Client: The target is a DUF2007 domain-containing protein from an Acidimicrobiia bacterium, possibly just one domain of it.

Target sequence: MSDDIVEIARYFNIIEGEVACAQLRAEGINAYLKTDNAGGVHPELNFTRGARLMVLAADEERATQIVEAE

Starting antibody Fv, each chain numbered sequentially: VH: QVQLVQSGAEVKKPGASVKVSCKASGYDILKGGFHWVRQAPGQGLEWMGEIVPMLGAANYNEKFNTRVTMTRDTSTSTVYMELSSLRSEDTAVYYCVLDYYDDDDPISFYWGQGTTVTVSS VL: DIQLTQSPSFLSASVGDRVTITCSASTSINYVEWYQQKPGKAPKLLIYTTSNLQSGVPSRFSGSGSGTEFTLTISSLQPEDFATYYCHQSDNNPWTFGQGTKLEIK

This is the structural model for those sequences.
Amino acid sequence: MSDDIVEIARYFNIIEGEVACAQLRAEGINAYLKTDNAGGVHPELNFTRGARLMVLAADEERATQIVEAE
Amino acid sequence: QVQLVQSGAEVKKPGASVKVSCKASGYDILKGGFHWVRQAPGQGLEWMGEIVPMLGAANYNEKFNTRVTMTRDTSTSTVYMELSSLRSEDTAVYYCVLDYYDDDDPISFYWGQGTTVTVSS
Amino acid sequence: DIQLTQSPSFLSASVGDRVTITCSASTSINYVEWYQQKPGKAPKLLIYTTSNLQSGVPSRFSGSGSGTEFTLTISSLQPEDFATYYCHQSDNNPWTFGQGTKLEIK
Repeated sequence: MSDDIVEIARYFNIIEGEVACAQLRAEGINAYLKTDNAGGVHPELNFTRGARLMVLAADEERATQIVEAE
Repeated sequence: QVQLVQSGAEVKKPGASVKVSCKASGYDILKGGFHWVRQAPGQGLEWMGEIVPMLGAANYNEKFNTRVTMTRDTSTSTVYMELSSLRSEDTAVYYCVLDYYDDDDPISFYWGQGTTVTVSS
Repeated sequence: DIQLTQSPSFLSASVGDRVTITCSASTSINYVEWYQQKPGKAPKLLIYTTSNLQSGVPSRFSGSGSGTEFTLTISSLQPEDFATYYCHQSDNNPWTFGQGTKLEIK
């Protein structure tokens, strides 16, 4: 109804999140990694906020299977 | 330097619609998330929803989900919020808020200047 | 929805005073933001992730807290600090804001 976007994973190491996002895109899934990039100047903030991997709700099941198969 | 510039003030009658634009200069909107927050006169801040331009999709506050639509135009680096079936209680300042990361600013909640929408009969 | 309740809603203080504003969440949250807002302007970010000072914000502002209780402290108030202050949680949708604390000249 109102939520077309879902968070399927949260990473507390931004590199892991970037890899997962690239993996989904390589599989043809539209994906977005939401991060505050405090890791560039403030790496400690990744423990608090996390890098959040977001996809369309329609892709949730397939995207989850891909990132969890790792 | 990211700048968010919103469209100008609007005066509307009940039942009309309003579409507010938010142009992001110095920023690729595909990298961020954009939120819309409104503030009625003398009141606090109310979140309306989020559009993620990379996904071309939005999540809405349930209070607005049937009346609010958020879109983007990547060619003009602009996001939009449209509120339909306006009521007098929709009179408020409407803000776009950019939520993204930047190596120079670890927390990037950049606010537009606000757009005043007045709904009066 | 996560309700944020600020205390006090109104505060009258003099230049040089120390002020503490609290934000109570209806459930445990990981962090808050604090904003300053002056009439006719957008909110200005002061503190992010509970205790981190935003670039360009004077060091007289500080934040602390965890769980359900968070505070903003302003040491030695200055004339430019008279404004309305909001706490904000951005960890969960919908975003929610405290009702605001209006800080007025005594």

Consultant: None of these binders has been made or tested, so every structure and binding effect is a prediction.

Client: Heavy-chain Lys31 makes a backbone hydrogen bond to target Tyr32, and heavy-chain Leu55 nestles among target Ile5, Asn30, Ala31, Tyr32, Met54 and Val55. True or false: Lys31→Gly with Leu55→Phe would outperform the starting design.

Consultant: False, it is predicted to underperform badly, with no reliable bound structure. Phenylalanine may crowd that patch, or glycine may loosen CDR-H1. The starting design remains our template.

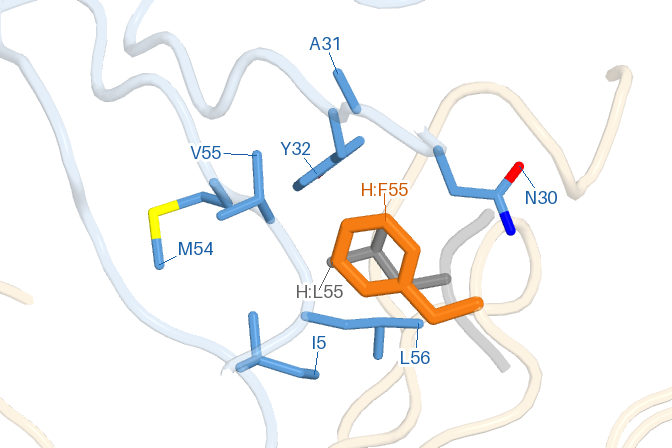
Heavy-chain Leu55→Phe near target Ile5, Tyr32 and Met54, with the old side chain gray, the new one orange and target residues blue. Only one of the repeated predictions is pictured each time, with dashes for its possible hydrogen bonds; a bond that most other predictions lack is treated as absent in the text.

Client: Estimate whether heavy-chain Leu55→Met and Ala58→Leu improve, impair or maintain binding. Both lie in CDR-H2, where Ala58 grazes target Asp4 and Ile5.

Consultant: They likely impair it severely. No convincing complex emerges. Methionine may fill the patch less snugly than branched leucine, or position 58 may lack room.

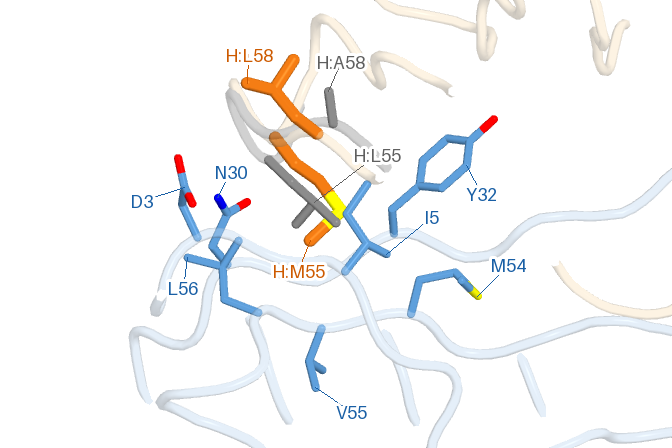
Heavy-chain Leu55→Met and Ala58→Leu near target Asp3, Ile5 and Tyr32.

Client: What would you expect from heavy-chain Tyr100→Asn and Asp102→Ser with light-chain Ser90→Ala? Tyr100 has no lasting contact, Asp102 brushes target Asn37, and Ser90 brushes target Arg52.

Consultant: Expect much weaker binding. The new residues only skim target Thr35 or Arg49. Heavy-chain Leu55 trades target Met54 and Val55 for Leu56, and heavy-chain Gly33 loses its backbone bond to target Tyr32. Such distant changes suggest the whole antibody shifts.

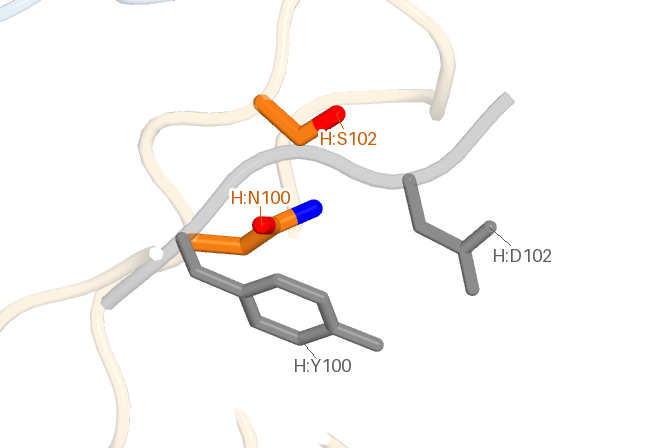
Heavy-chain Tyr100→Asn and Asp102→Ser, with no target residue close enough to draw.

Client: Heavy-chain Glu50 and Asp99 both form salt bridges with target Lys34, and heavy-chain Pro106 rests on target His42. What are Glu50→Asp, Asp99→Tyr and Pro106→Gly likely to do?

Consultant: Likely diminish binding sharply, leaving no dependable pose. Shortening one acid and removing the other probably leaves the lysine poorly paired, while glycine may slacken CDR-H3.

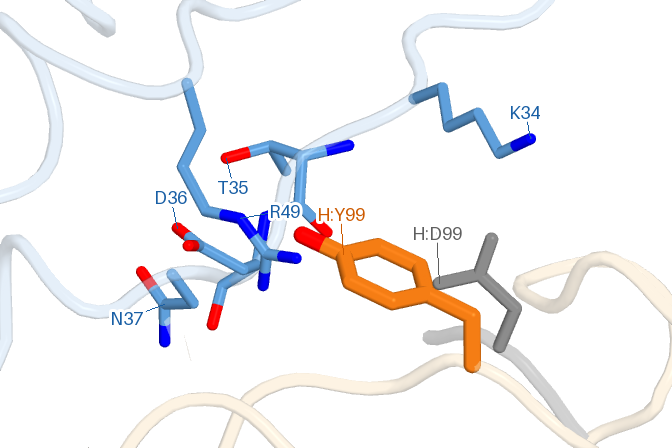
Heavy-chain Asp99→Tyr, overlaid on the template's pose near target Lys34, Asp36 and Arg49.

Client: What's the effect of heavy-chain Tyr100→Met with light-chain Tyr48→His? The first tyrosine has no regular contact, and the second, in the framework, grazes target Leu45.

Consultant: Negative, by prediction. Methionine just reaches target Asn37, histidine holds no contact, and the bond from heavy-chain Gly33 to target Tyr32 goes. The tyrosines may support the binding loops, though the contacts leave the cause unclear.

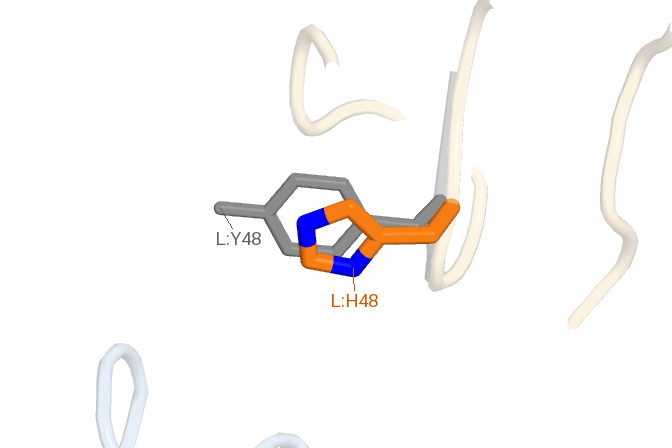
Light-chain Tyr48→His, with no target residue within drawing range.

Client: Light-chain Tyr31 lies against target Thr48 and Arg49 and hydrogen-bonds to Arg52. True or false: Tyr31→Arg, with heavy-chain Ala58→Leu beside target Asp4 and Ile5, would beat the template.

Consultant: False, it is predicted to fall far behind, without a credible complex. An arginine facing two target arginines would plausibly be repelled, but Leu58 could also be responsible.

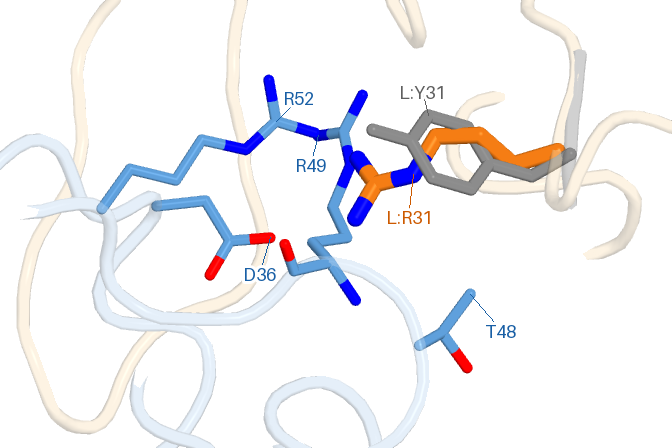
Light-chain Tyr31→Arg, overlaid on the template's pose near target Thr48, Arg49 and Arg52.

Client: Estimate the effect of heavy-chain Ala57→Pro and Asn59→Gln with light-chain Asn30→Ser. Ala57 touches target Ile5, Asn59 meets target Asp3 and bonds to the backbone of Asp4 and Ile5, and Asn30 skims target Thr48.

Consultant: They likely impair binding. Proline moves onto target Asp3 and Leu56, serine brushes target Arg49, and glutamine holds nothing. Its extra carbon probably carries the amide out of register with the target backbone.

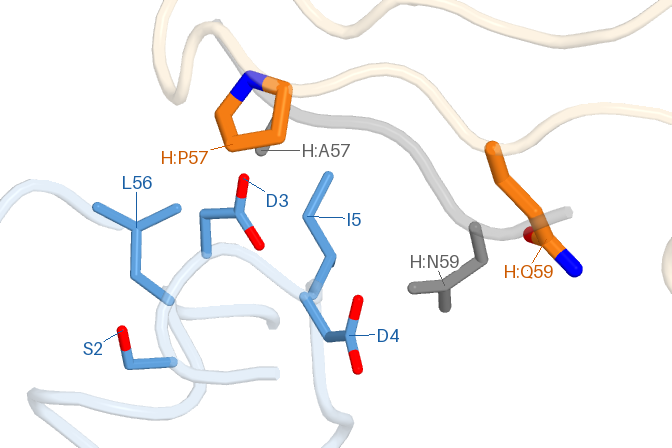
Heavy-chain Ala57→Pro and Asn59→Gln near target Asp3, Asp4, Ile5 and Leu56.

Client: What would you expect from heavy-chain Gly32→Arg, Ala58→Thr and Asp103→Glu? The originals make only glancing contacts: Gly32 with target Tyr32, Ala58 with Asp4 and Ile5, and Asp103 with Asn37 and Val41.

Consultant: Expect far weaker binding, with no trustworthy pose. All three grow, so crowding is possible. Every variant so far that enlarges Ala58 fares very poorly, though always alongside other mutations.

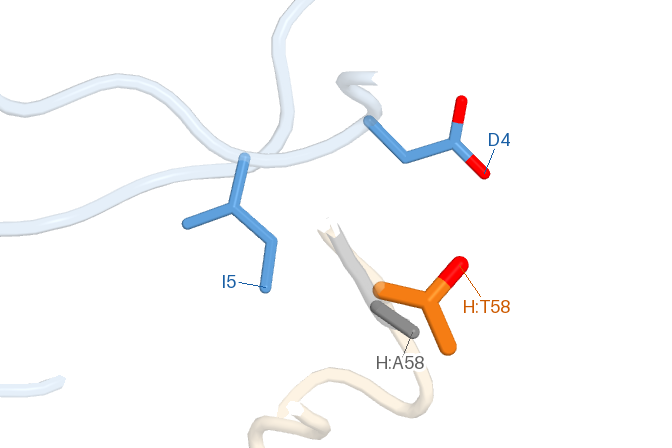
Heavy-chain Ala58→Thr, overlaid on the template's pose beside target Asp4 and Ile5.

Client: What are heavy-chain Leu55→His, Tyr100→Leu and Pro106→His likely to do? Leu55 fills the patch around target Ile5 and Tyr32, Tyr100 has no firm contact, and Pro106 meets target His42.

Consultant: Likely diminish binding greatly. The complex no longer models convincingly. A polar ring seems ill suited to that largely hydrophobic patch, although the CDR-H3 mutations may contribute.

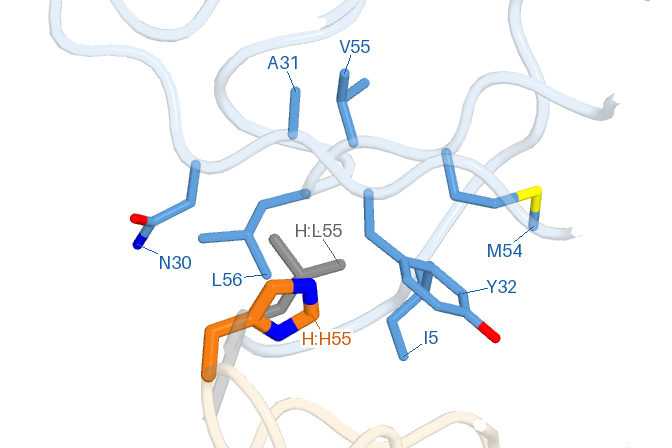
Heavy-chain Leu55→His near target Ile5, Tyr32, Met54 and Val55.

Client: What's the effect of heavy-chain Gly33→Ser and Asp99→Glu? Gly33 bonds through its backbone to target Tyr32, and Asp99 pairs with target Lys34.

Consultant: Positive, as predicted, so this becomes the template. Glu99 bridges both target Lys34 and Arg49, while Ser33 only brushes Tyr32 and Lys34. Light-chain Tyr31 gains hydrogen bonds to target Asp36 and Arg49, and light-chain Asn30 settles against Arg49. The longer acid plausibly helps by reaching both positive charges, but serine's share cannot be separated.

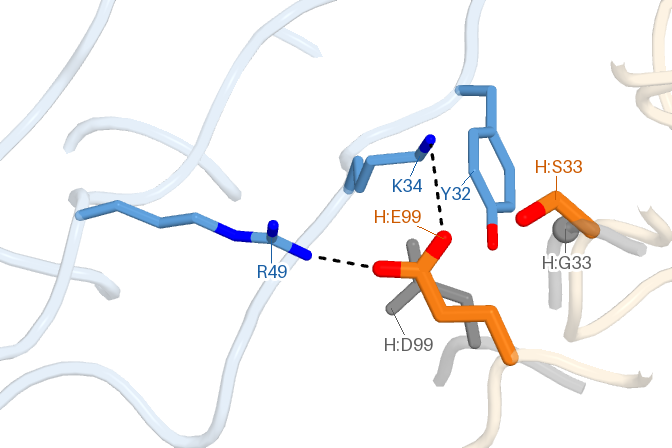
Heavy-chain Asp99→Glu and Gly33→Ser near target Tyr32, Lys34 and Arg49.

Client: In this template, heavy-chain Gly32 grazes target Tyr32, and heavy-chain Pro106 grazes target Asp36 and Asn37. True or false: Gly32→Trp with Pro106→Thr would outperform it.

Consultant: False, it is predicted to underperform. Tryptophan adds no real contact, and threonine leans on target Ala38. New backbone bonds form to target Tyr32 and Asn37, but heavy-chain Glu99 loses target Arg49. Removing proline may reshape CDR-H3 at that bridge's expense.

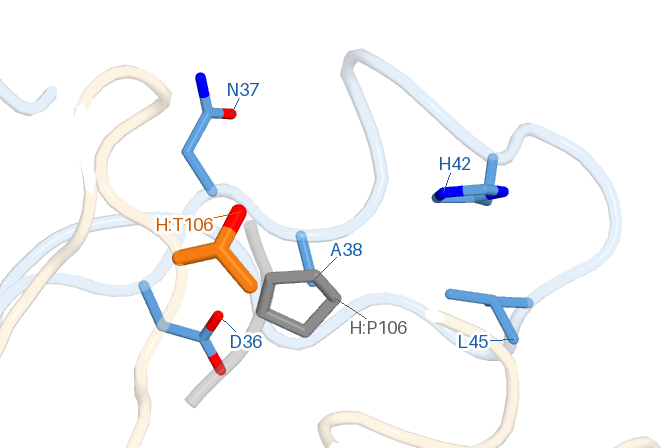
Heavy-chain Pro106→Thr near target Asp36, Asn37 and Ala38.

Client: Estimate the effect of heavy-chain Ser33→Arg and Asp105→Leu with light-chain Tyr31→Leu. Ser33 skims target Tyr32 and Lys34, Asp105 has a backbone bond to target Asn37, and Tyr31 both touches and hydrogen-bonds to target Asp36 and Arg49.

Consultant: They likely impair binding severely, and no reliable pose remains. Leucine cannot replace tyrosine's hydroxyl, and arginine may clash with the charge of target Lys34.

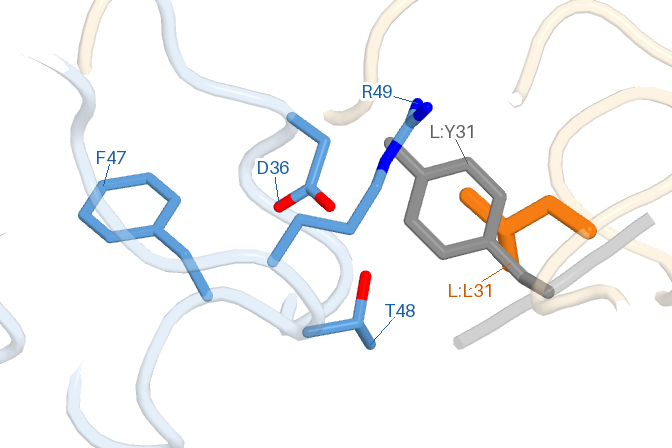
Light-chain Tyr31→Leu near target Asp36, Phe47, Thr48 and Arg49.

Client: What would you expect from heavy-chain Ala58→Leu with light-chain Ser90→His and Asp91→Glu? Ala58 brushes target Ser2, Asp4 and Ile5, Ser90 hydrogen-bonds to target Arg49, and Asp91 has a backbone bond to target Arg52.

Consultant: Expect much weaker binding, with no convincing complex. Histidine may be too bulky beside Arg49, but Leu58 again clouds the attribution.

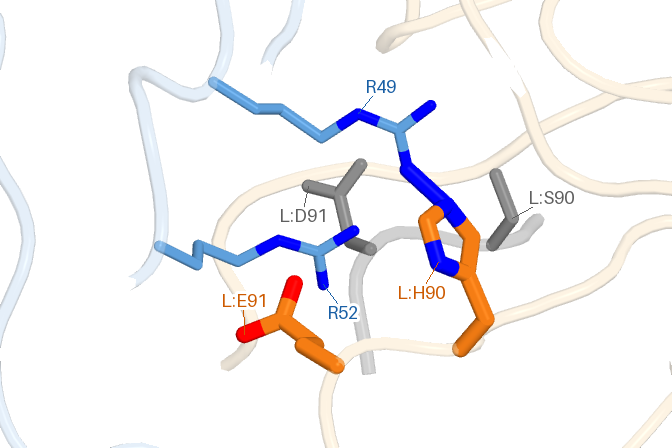
Light-chain Ser90→His and Asp91→Glu near target Arg49 and Arg52.

Client: What are heavy-chain Asp103→His and Asp105→His with light-chain Asn52→Val likely to do? Asp103 grazes target Asn37, Asp105 bonds to it through the backbone, and Asn52 has no stable contact.

Consultant: Likely diminish binding. His103 bonds to target Glu18 and Val52 meets target His42, but His105 only skims Asn37. Heavy-chain Lys31 and Asn59 also lose their bonds to target Tyr32 and Asp4. The new contacts seem to come at the cost of established ones.

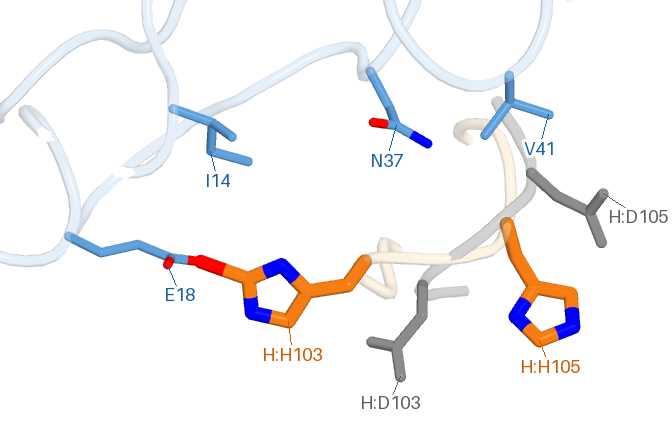
Heavy-chain Asp103→His and Asp105→His near target Ile14, Glu18, Asn37 and Val41.

Client: What's the effect of heavy-chain Val52→Ile and Ile107→Val with light-chain Asn92→Ser? Val52 sits against target Ile5 and Tyr32, Ile107 against target Asp36, and Asn92 has no persistent contact.

Consultant: Positive, by prediction, making this the new template. Ile52 keeps the same partners, perhaps filling the space better. Val107 still touches Asp36 and adds a backbone-to-backbone hydrogen bond with it, possibly because a smaller side chain lets the loop approach. Ser92 stays unengaged, and no single mutation can take the credit.

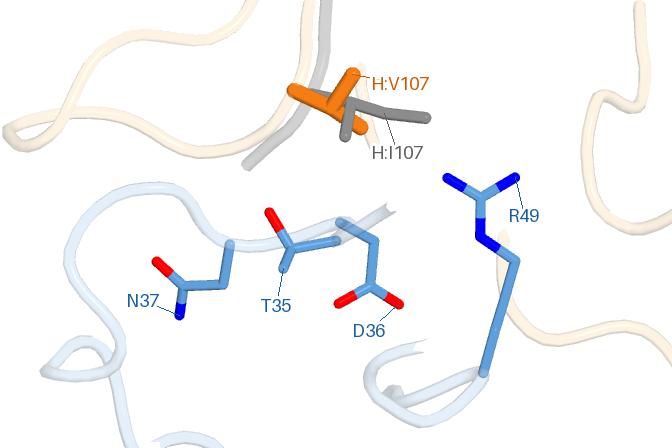
Heavy-chain Ile107→Val near target Thr35, Asp36, Asn37 and Arg49.

Client: Heavy-chain Asp103 now brushes target Ala38 and Gly39, and light-chain Asp91 rests against target Arg49. True or false: Asp103→Tyr with Asp91→Glu would beat the template.

Consultant: False, it is predicted to bind less well. Tyrosine only grazes target Ile15 and Val41, while Glu91 makes a backbone bond to Arg49. Heavy-chain Asn59, Glu99 and Val107 lose their bonds to target Ile5, Arg49 and Asp36 respectively. The larger residues may nudge the loops out of position.

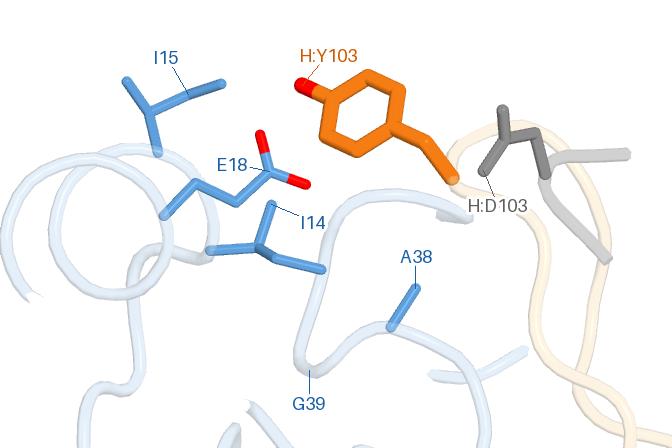
Heavy-chain Asp103→Tyr near target Ile15, Ala38 and Gly39.

Client: Which design comes out best overall?

Consultant: The one carrying heavy-chain Gly33→Ser, Val52→Ile, Asp99→Glu and Ile107→Val with light-chain Asn92→Ser. It is predicted to bind far better than the starting design, with moderate confidence in the modelled interface.

Final sequence: VH: QVQLVQSGAEVKKPGASVKVSCKASGYDILKGSFHWVRQAPGQGLEWMGEIIPMLGAANYNEKFNTRVTMTRDTSTSTVYMELSSLRSEDTAVYYCVLEYYDDDDPVSFYWGQGTTVTVSS VL: DIQLTQSPSFLSASVGDRVTITCSASTSINYVEWYQQKPGKAPKLLIYTTSNLQSGVPSRFSGSGSGTEFTLTISSLQPEDFATYYCHQSDSNPWTFGQGTKLEIK

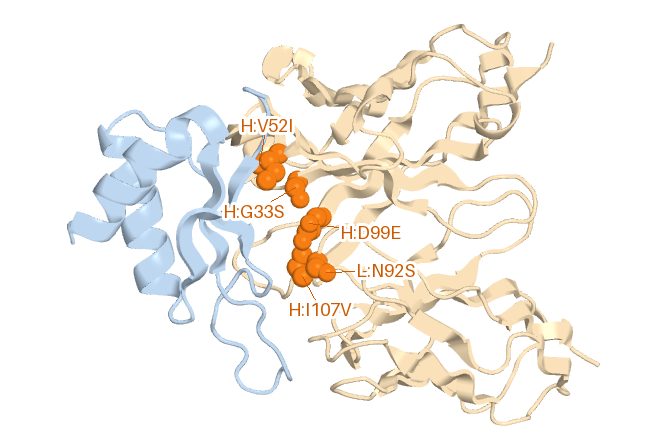
The final complex, with the target pale blue, the binder pale orange and side chains that differ from the start as orange spheres.

Client: So what does this target want from a binder?

Consultant: The predictions favor branched hydrophobic side chains, heavy-chain Ile52 and Leu55, against target Ile5 and Tyr32, with heavy-chain Asn59 bonding to the Ile5 backbone. They favor acids for the target's positive charges: heavy-chain Glu50 for Lys34, and the longer reach of heavy-chain Glu99 for both Lys34 and Arg49. Around target Asp36 and Arg49, they favor hydrogen bonds from light-chain Tyr31 and Ser90, and a compact heavy-chain Val107 next to Pro106.

They argue against enlarging heavy-chain Gly32, Ala58 or Asp103, replacing heavy-chain Leu55, Tyr100 or Pro106, and placing positive charge opposite the target's lysine and arginines. Since every variant combines mutations, these preferences are inferences from the pattern as a whole.